# Design review: an antibody Fv against ribosomal protein eL33

The target is large ribosomal subunit protein eL33 from the Asgard group, possibly a single domain of it: MSNNEVLKGRKGVVTSYRRGKHKQHTNQVLLKFNEIDSRSAASTLIGRRVQWTSPKGNGIQGKIVGLHGNNGVVRASFRRNLPGQAIGTGVKLK

The starting Fv, numbered sequentially along each chain: VH: QVQLQESGPGLVKPSETLSLTCAVSGYSISSFAASGWIRQPPGKGLEWIGSIFQLGITLYNPSLKSRVTISVDTSKNQFSLKLSSVTAADTAVYYCAGLLRGERKLQNWGQGTLVTVSS VL: QSVLTQPPSVSAAPGQKVTISCSGSSSNIGRFYVSWYQQLPGTAPKRLIYDNNKRASGIPDRFSGSKSGTSATLGITGLQTGDEADYYCGTLDSSGSRVFGGGTKLEIK

Predicted complex (target, then binder):
């Protein structure tokens, strides 16, 4: 089983927002994925696509663009802004 | 109205495991955006211990990570803290807290419970 | 020792205004939202301000928050004796931890 296949579908959550930037169309958010608990493990996620799914089932695609801290938290940029109340909501790796 | 209440032993011996439960009433714990634990040594400031999110995903304070487990029991509407290998430095008031989903301006804390680590 | 620096205490007379500062860095306050908490004697902390400058539910408008660069400020106007408490700022830091300032005791004289 390839590393990509092991990670596909891995569940994560939105843990926090970065402070809003001047750019209107993007906010970066922090994500934490199940069983990704170190910076080195999190680094393998850089560049992978993620999907956020609203309670209604609507999907917004994003991409992991960086790391945050040493506990496996990653930073992602989504194609559209997530709702302002997305903390605690789920994401999946693609 | 949402209420959180800590419970557990107020005295724990060194090297043992501190174990606390937070009982939630007036709201489903599965509807919290995040559930967490914060502690405060007597006369000192606040220290975040960790949080648990939907899907059982946890994030812990790096300085405590090797000794901390936070878990949820949705059937009992409770979440818990286990802190292993305690020392006198772990003596503190322990608070549980929840962030309601969809309510960024609400955060509910329990009353706190003092846990003393002593022989 | 806290990475967020607050003055240990401030004092003012009833009816006056006070500000409480919280100094951090580009890796915490400069990057993430700041919250403020009030802890009355013998009670649990209560969140006053979230998202830098938004009041939590039930918090009167004489409490305000602001953020500039790597510093945040809590403002309290029309001071009342019931405002005597410890005040904490909080945010994320570069280690992935949620962090609080060391606290500021407000004395009303």
């Amino acid at each position: 089983m390839s590393n990509n296949e092991v990670l596909k579908g891995r569940k994560g959550v939105v843990t926090s927002y970065r402070r809003g930037k001047h750019k209107q169309h993007t906010n970066q958010v922090l994500l934490k994925f199940n069983e990704i608990d170190s910076r080195s493990a999190a680094s393998t996620l850089i560049g992978r696509r993620v999907q956020w799914t609203s309670p209604k089932g609507n999907g917004i695609q994003g991409k992991i663009v960086g790391l945050h801290g040493n506990n496996g938290v990653v930073r992602a940029s989504f194609r559209r802004n997530l709702p302002g109340q997305a903390i605690g909501t789920g994401v999946k790796l693609k | 109205q949402v209420q959180l209440q800590e419970s557990g032993p107020g005295l724990v011996k060194p090297s043992e495991t501190l174990s606390l439960t937070c009982a939630v009433s007036g709201y489903s714990i599965s509807s919290f955006a995040a559930s967490g634990w914060i502690r405060q040594p007597p006369g000192k400031g606040l220290e975040w211990i960790g949080s648990i999110f939907q899907l059982g995903i946890t994030l812990y304070n790096p300085s405590l990570k090797s000794r901390v487990t936070i878990s949820v029991d949705t059937s009992k509407n409770q979440f818990s803290l286990k802190l292993s290998s305690v020392t006198a430095a772990d003596t503190a008031v322990y608070y549980c807290a929840g962030l309601l989903r969809g309510e960024r301006k609400l955060q509910n804390w329990g009353q706190g419970t003092l846990v003393t680590v002593s022989s | 020792q806290s990475v967020l620096t607050q003055p240990p205490s401030v004092s003012a007379a009833p009816g006056q205004k006070v500000t409480i500062s919280c100094s951090g860095s580009s890796s915490n306050i400069g990057r993430f939202y700041v919250s403020w908490y009030q802890q009355l004697p013998g009670t649990a902390p209560k969140r006053l301000i979230y998202d830098n400058n938004k009041r939590a539910s039930g918090i009167p408008d004489r409490f305000s928050g602001s953020k500039s660069g790597t510093s945040a400020t809590l403002g309290i106007t029309g001071l009342q004796t019931g405002d005597e408490a410890d005040y904490y700022c909080g945010t994320l830091d570069s280690s992935g931890s949620r962090v609080f300032g060391g606290g500021t005791k407000l004395e009303i004289k």

Every structure and outcome here is computed, so a prediction of the interface, not a laboratory assay, decides each verdict.

## Aromatic contacts from target V13 to R19

Design 1 combines heavy-chain F53L with light-chain Y33W+G96M. F53 rests on target V13 and T15, Y33 lies against target Y17 and R19, and G96 grazes target H68 and G69. The modelled interface deteriorates sharply, and the starting Fv remains the working design. The variant cannot be placed reliably on the target, so there are no new contacts to show which substitution is responsible.

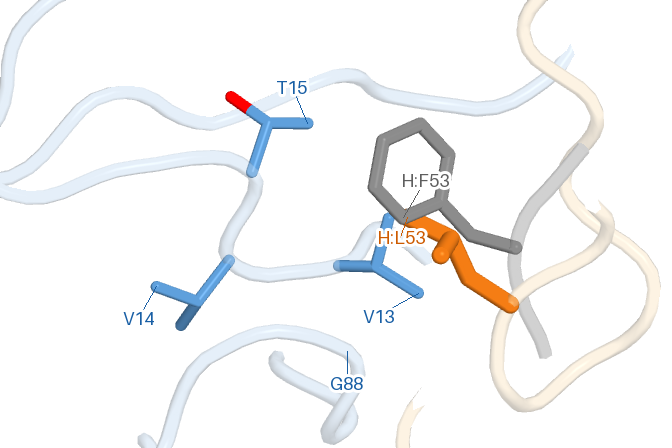
Heavy-chain F53L beside target V13 and T15, with the old side chain gray, the new one orange and target residues blue. Each close-up shows one of several predicted models, with close polar atoms joined by dashes; a bond that most other predictions lack is treated as absent in the text.

Design 2 makes heavy-chain L59A+L99R and light-chain F32Y. L59 sits against target K32 and V73, L99 brushes target I87, and F32 covers target R18, L30 and H68. This is expected to be a much weaker binder and is dropped. Its binding geometry is uncertain, though lost nonpolar contact at heavy-chain 59 is one possible cost.

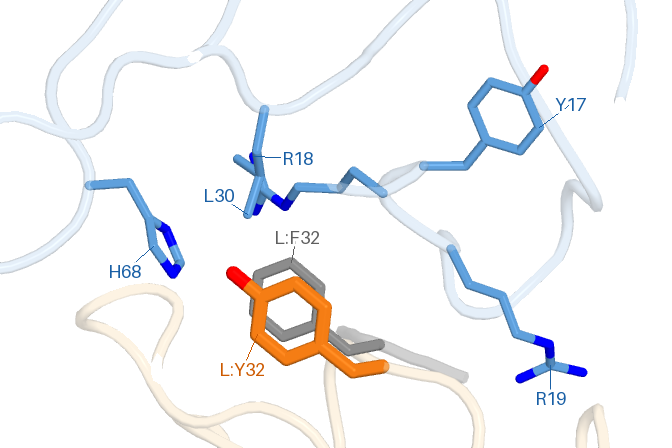
Light-chain F32Y with target R18, L30 and H68.

Design 3 tests light-chain Y33W alone, replacing the tyrosine that meets target Y17 and R19. The modelled interface deteriorates severely, so the tyrosine stays. No dependable complex emerges, but the larger indole plausibly fits poorly beside this target loop. This substitution could by itself account for design 1.

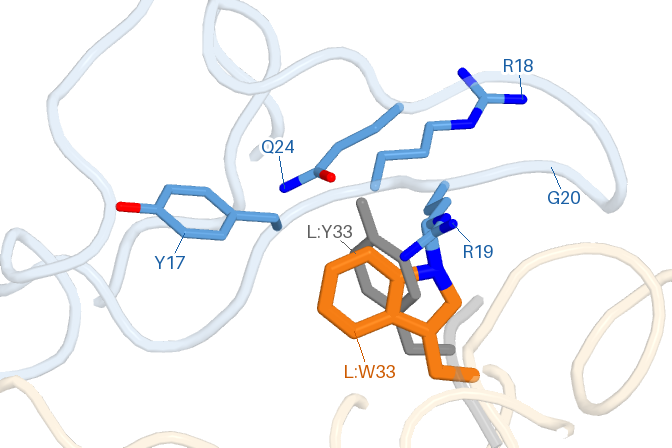
Light-chain Y33W beside target Y17, R18 and R19.

## Around target K32, V73 and the H68 loop

Design 4 joins heavy-chain L59F to light-chain N52G+L92R. L59 contacts target K32 and V73, while N52 only skims target R19 and L92 lightly touches target S16, L30 and H68. A far weaker binder is predicted, and the working design is unchanged. With no trustworthy placement, either a crowding ring at heavy-chain 59 or a charge near nonpolar target L30 could be at fault.

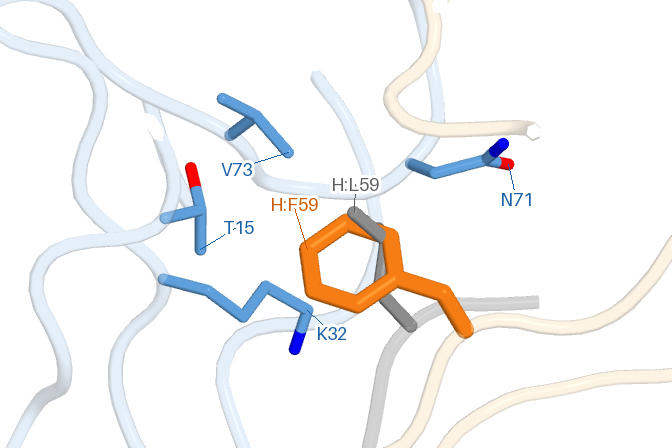
Heavy-chain L59F near target K32 and V73.

Design 5 carries heavy-chain I57Y+L59V in CDR-H2. I57 lies across target G12, V13, K32 and N34, and L59 adjoins it on target K32 and V73. The pair is discarded because the modelled interface deteriorates greatly. The new contacts are unresolved; enlarging one aliphatic side chain while shortening its neighbour may spoil their shared fit around target K32.

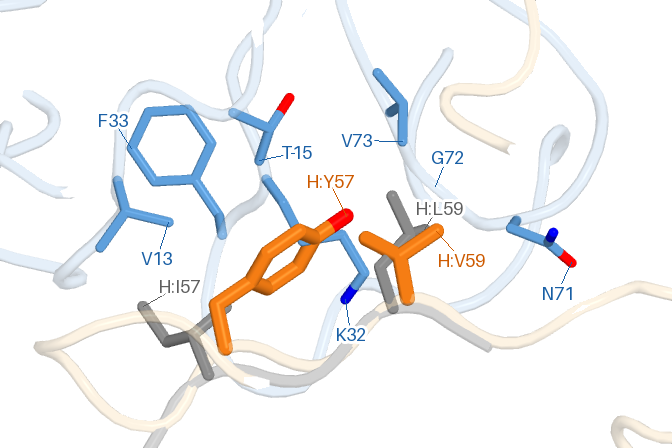
Heavy-chain I57Y+L59V laid onto the earlier design's pose, with target V13, K32 and V73.

Design 6 pairs heavy-chain R101Q with light-chain G96L. Both original residues make only glancing contact, R101 with target G88 and T89, and G96 with target H68 and G69. The result is expected to bind much more weakly and is set aside. It has no reliable pose, and such faint contacts do not explain the loss. CDR-L3 may need glycine's backbone freedom here, but that substitution is not tested alone.

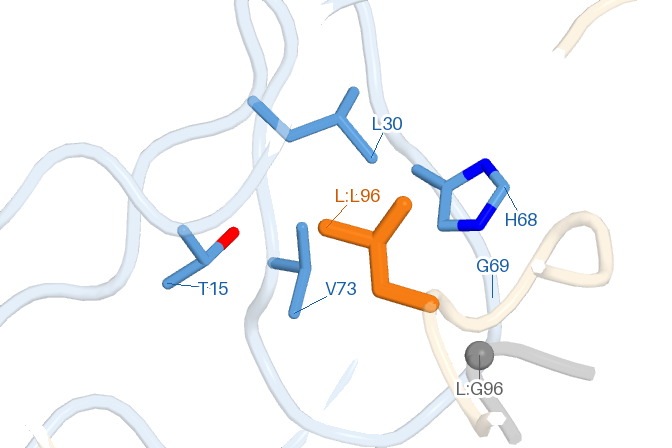
Light-chain G96L overlaid on the earlier design's pose, near target H68 and G69.

Design 7 introduces heavy-chain L59D+L99A and light-chain R98M. L59 leans on target K32 and V73, L99 just reaches target I87, and R98 hydrogen-bonds to the backbone of target T15. The modelled interface deteriorates markedly, and nothing is kept. The complex is too uncertain to read. Aspartate might pair with target K32, but it gives up leucine's nonpolar surface, and methionine cannot donate arginine's hydrogen bond.

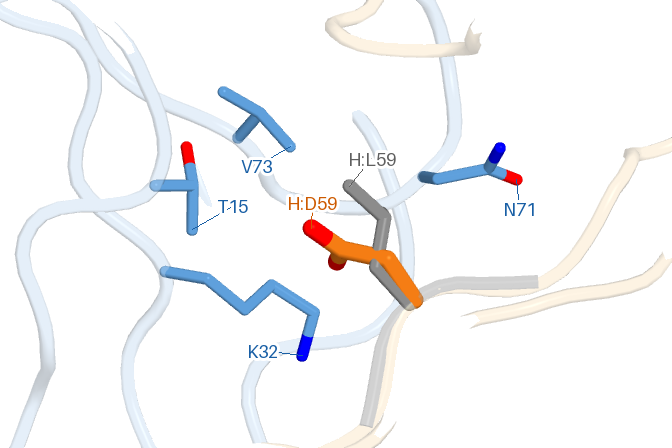
Heavy-chain L59D placed on the earlier design's pose, beside target K32 and V73.

## Target K11 and the R18–L30 surface

Design 8 brings together heavy-chain L55G and light-chain F32M+S95N. L55 contacts target K11, F32 covers target R18, L30 and H68, and S95 skirts target G69, N70 and N71. The modelled interface improves, and this becomes the working design.

G55 makes no persistent target contact, M32 keeps target R18 and L30 but releases H68, and N95 adds a light touch on target H68. Elsewhere, heavy-chain R104 leaves target Y17, and light-chain R98 loses its bond to target T15. Flexible methionine may settle against target R18 and L30 more easily than a rigid ring. Still, the contacts mostly show losses and do not explain the gain, which belongs to the substitutions as a group.

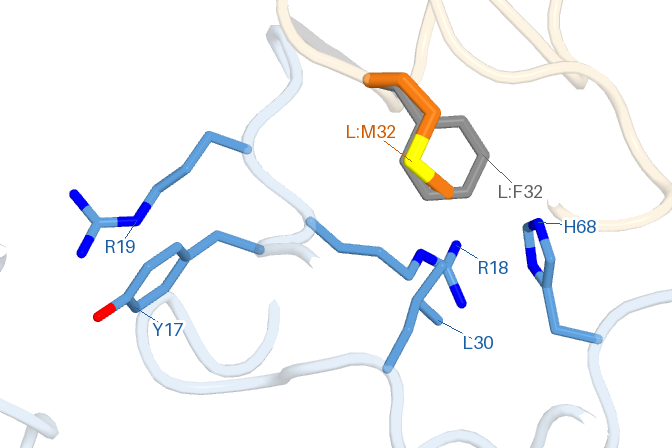
Light-chain F32M among target R18, L30 and H68.

## The target's V13 strand, I87 and H68 loop

Design 9 adds heavy-chain F53L and light-chain L92F to the new working design. F53 covers target V13 and T15, and L92 grazes target S16 and L30. Predicted binding is much weaker, so neither is retained. No clear arrangement is found. Leucine may cover the strand less fully than a flat ring, or phenylalanine may be too large at light-chain 92.

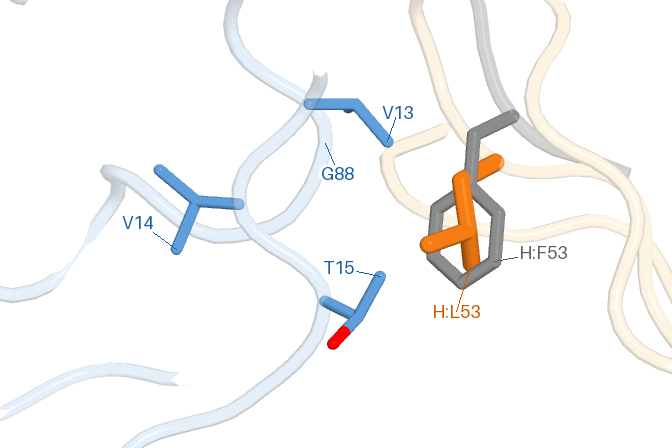
Heavy-chain F53L superimposed on the earlier design's pose, with target V13 and T15.

Design 10 makes heavy-chain A33W and light-chain D93Q+N95Y. A33 sits on target I87, D93 uses its backbone to hydrogen-bond with target H68, and N95 brushes the target loop from H68 to N71. The modelled interface deteriorates badly, leaving design 8 in place. The variant's position is uncertain. A backbone bond could survive a side-chain swap, so crowding by the new aromatics or a reshaped CDR-L3 are plausible causes.

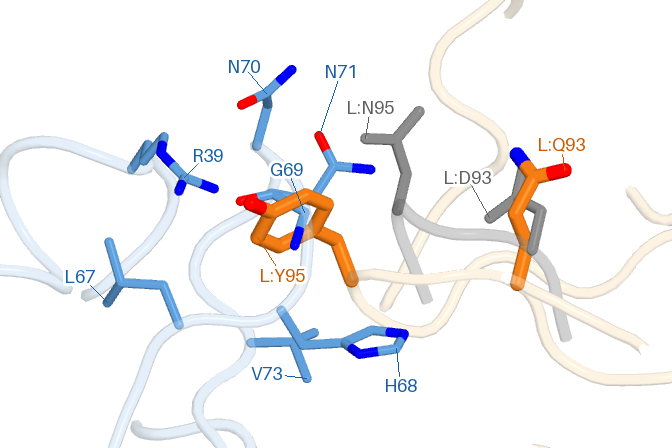
Light-chain D93Q+N95Y laid onto the earlier design's pose, by target H68, G69, N70 and N71.

Design 11 combines heavy-chain A33V with light-chain G30R+Y33W. A33 touches target I87, G30 has no lasting target contact, and Y33 meets target Y17 and R19. It is expected to be a far weaker binder and is not carried forward. No credible pose results. Light-chain Y33W, already harmful alone, is the leading suspect, so little can be concluded about its companions.

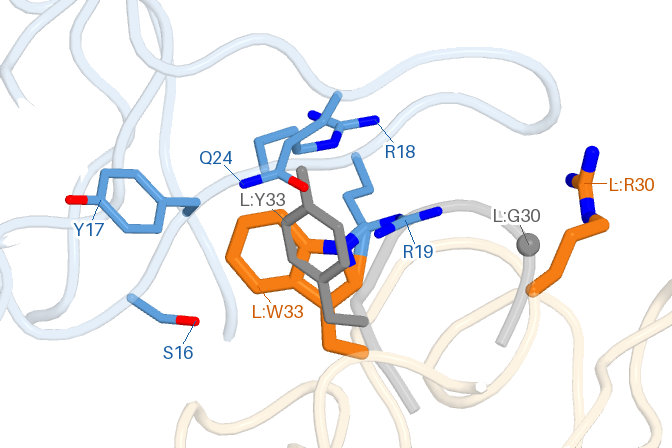
Light-chain G30R+Y33W near target Y17, R18 and R19.

Design 12 couples heavy-chain F53L with light-chain G96N. F53 lies on target V13 and T15, while G96 just reaches target H68. The modelled interface deteriorates steeply, and design 8 stands. The new contacts cannot be assigned. Every design containing heavy-chain F53L fares poorly, as does every replacement of light-chain G96, but neither change appears alone.

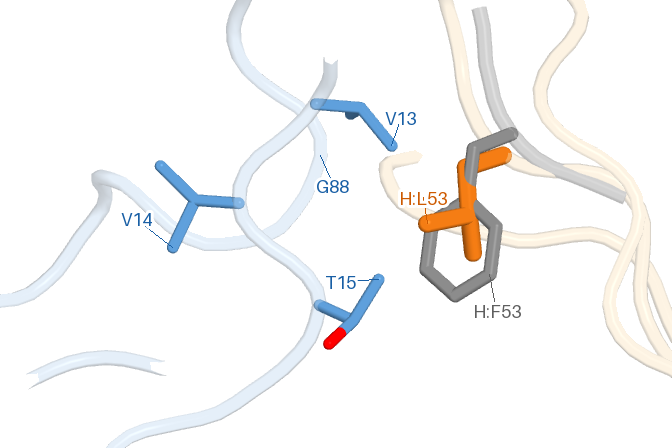
Heavy-chain F53L shown on the earlier design's pose, with target V13, V14, T15 and G88.

Design 13 tries heavy-chain I57L with light-chain S97Q. I57 spans target G12, V13, K32 and N34, and S97 lightly touches target N71. A much weaker binder is expected, and both substitutions are dropped. The complex is poorly defined. Leucine only moves isoleucine's branch point, so this patch may be sensitive to shape, although the longer glutamine could equally be responsible.

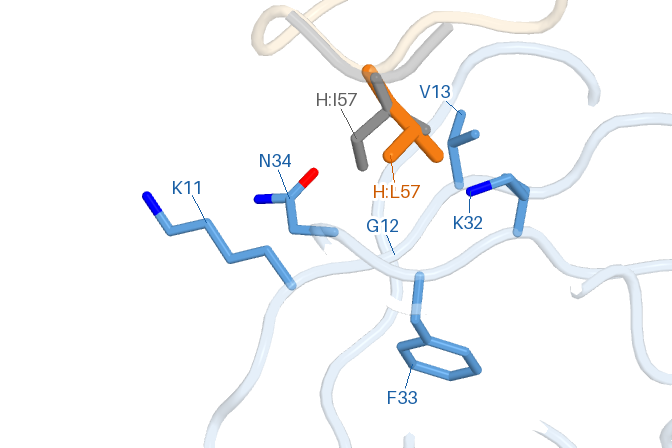
Heavy-chain I57L with target G12, V13, K32 and N34.

## The light chain at target L30, R19 and G69

Design 14 makes the single substitution light-chain L92I, where leucine skims target S16 and L30. It is expected to be a stronger binder and takes over as the working design. I92 touches the same residues just as lightly, while heavy-chain Y60 gains a hydrogen bond from its backbone to target N71. Local contacts do not explain the benefit; branching closer to the backbone may steady CDR-L3 or subtly reseat the Fv.

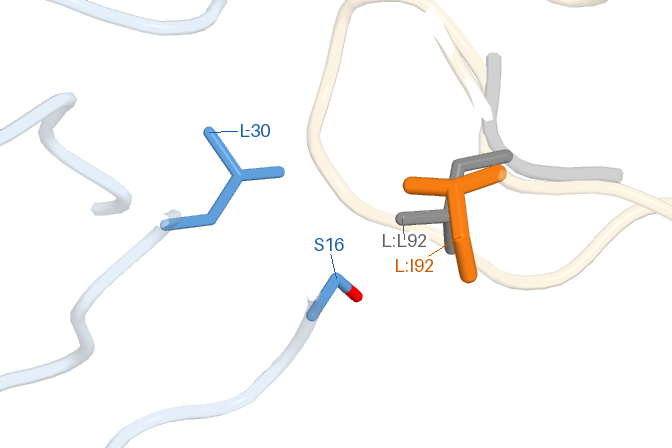
Light-chain L92I beside target S16 and L30.

Design 15 applies light-chain R31G+Y33G. R31 shares a backbone-to-backbone hydrogen bond with target R19 and holds its positive charge near target R18, while Y33 rests on target Y17 and R19. The modelled interface improves, and both glycines enter the working design.

G31 preserves the backbone bond, and G33 only grazes target R19. Light-chain D51 now contacts that arginine and light-chain K67 bonds to its backbone, although light-chain K54 brings a like charge close and heavy-chain Q54 loses contact with target T89. Relieving repulsion at target R18 and clearing room around R19 are likely contributors, but their shares cannot be separated. A need for room would also fit the poor result with tryptophan at light-chain 33.

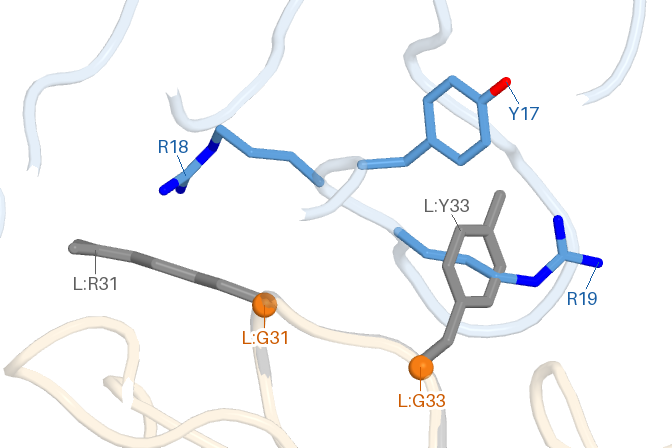
Light-chain R31G+Y33G with target Y17, R18 and R19.

Design 16 makes light-chain N52I+S94G. N52 hydrogen-bonds to the backbone of target G20, and S94 forms a backbone-to-backbone bond with target G69. The prediction is a stronger binder, so both are kept. I52 trades its predecessor's hydrogen bond for contact with target R19, and G94 retains the bond to target G69. Isoleucine may suit the aliphatic stretch of the arginine, and glycine may ease the loop's turn, though neither is tested separately.

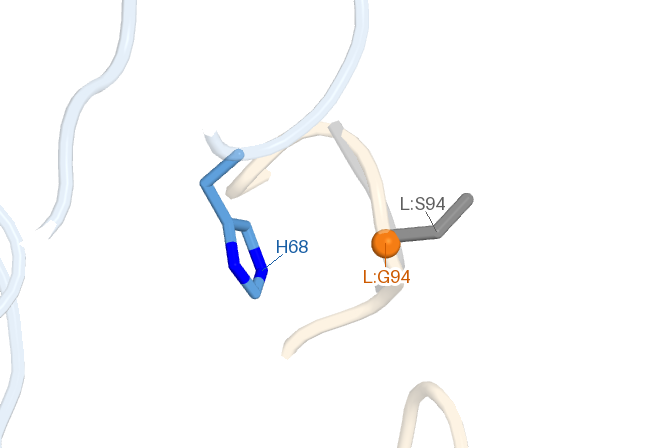
Light-chain S94G near target H68.

## The whole interface

Design 16 is the best overall and is expected to be a much stronger binder than the starting Fv, with a confidently modelled interface. It carries heavy-chain L55G and light-chain R31G+F32M+Y33G+N52I+L92I+S94G+S95N.

Its sequence: VH: QVQLQESGPGLVKPSETLSLTCAVSGYSISSFAASGWIRQPPGKGLEWIGSIFQGGITLYNPSLKSRVTISVDTSKNQFSLKLSSVTAADTAVYYCAGLLRGERKLQNWGQGTLVTVSS VL: QSVLTQPPSVSAAPGQKVTISCSGSSSNIGGMGVSWYQQLPGTAPKRLIYDINKRASGIPDRFSGSKSGTSATLGITGLQTGDEADYYCGTIDGNGSRVFGGGTKLEIK

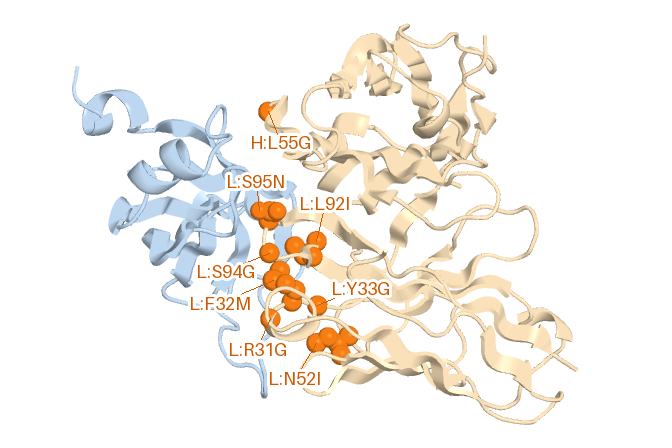
The final complex, with the target pale blue, the binder pale orange and side chains that differ from the start as orange spheres.

On the target's strands, the predictions favor keeping the nonpolar CDR-H2 surface: aromatic heavy-chain F53 over target V13 and T15, and aliphatic heavy-chain I57 and L59 around target K32. Polar contacts border it, with heavy-chain Q54 and R101 bonding to the backbone of target G88, and heavy-chain K65 to target N71 and the D37 backbone. Heavy-chain R104 lies along target Y17, G84 and Q85.

At the positively charged target R18 and R19, the predictions favor less bulk and less positive charge in CDR-L1, with glycines at light-chain 31 and 33 flanking a flexible M32. Target R19 is then held by a salt bridge to light-chain D51, nonpolar contact from light-chain I52, and hydrogen bonds to its backbone from light-chain G31 and K67. In CDR-L3, they favor isoleucine at light-chain 92, with light-chain D93, G94 and N95 hydrogen-bonding along target H68, G69 and N70.

The clearest thing to avoid is tryptophan at light-chain 33. The predictions also argue against replacing heavy-chain F53, I57 or L59, enlarging heavy-chain A33 or light-chain G96, and putting arginine or phenylalanine at light-chain 92, though these cautions all rest on designs with more than one substitution.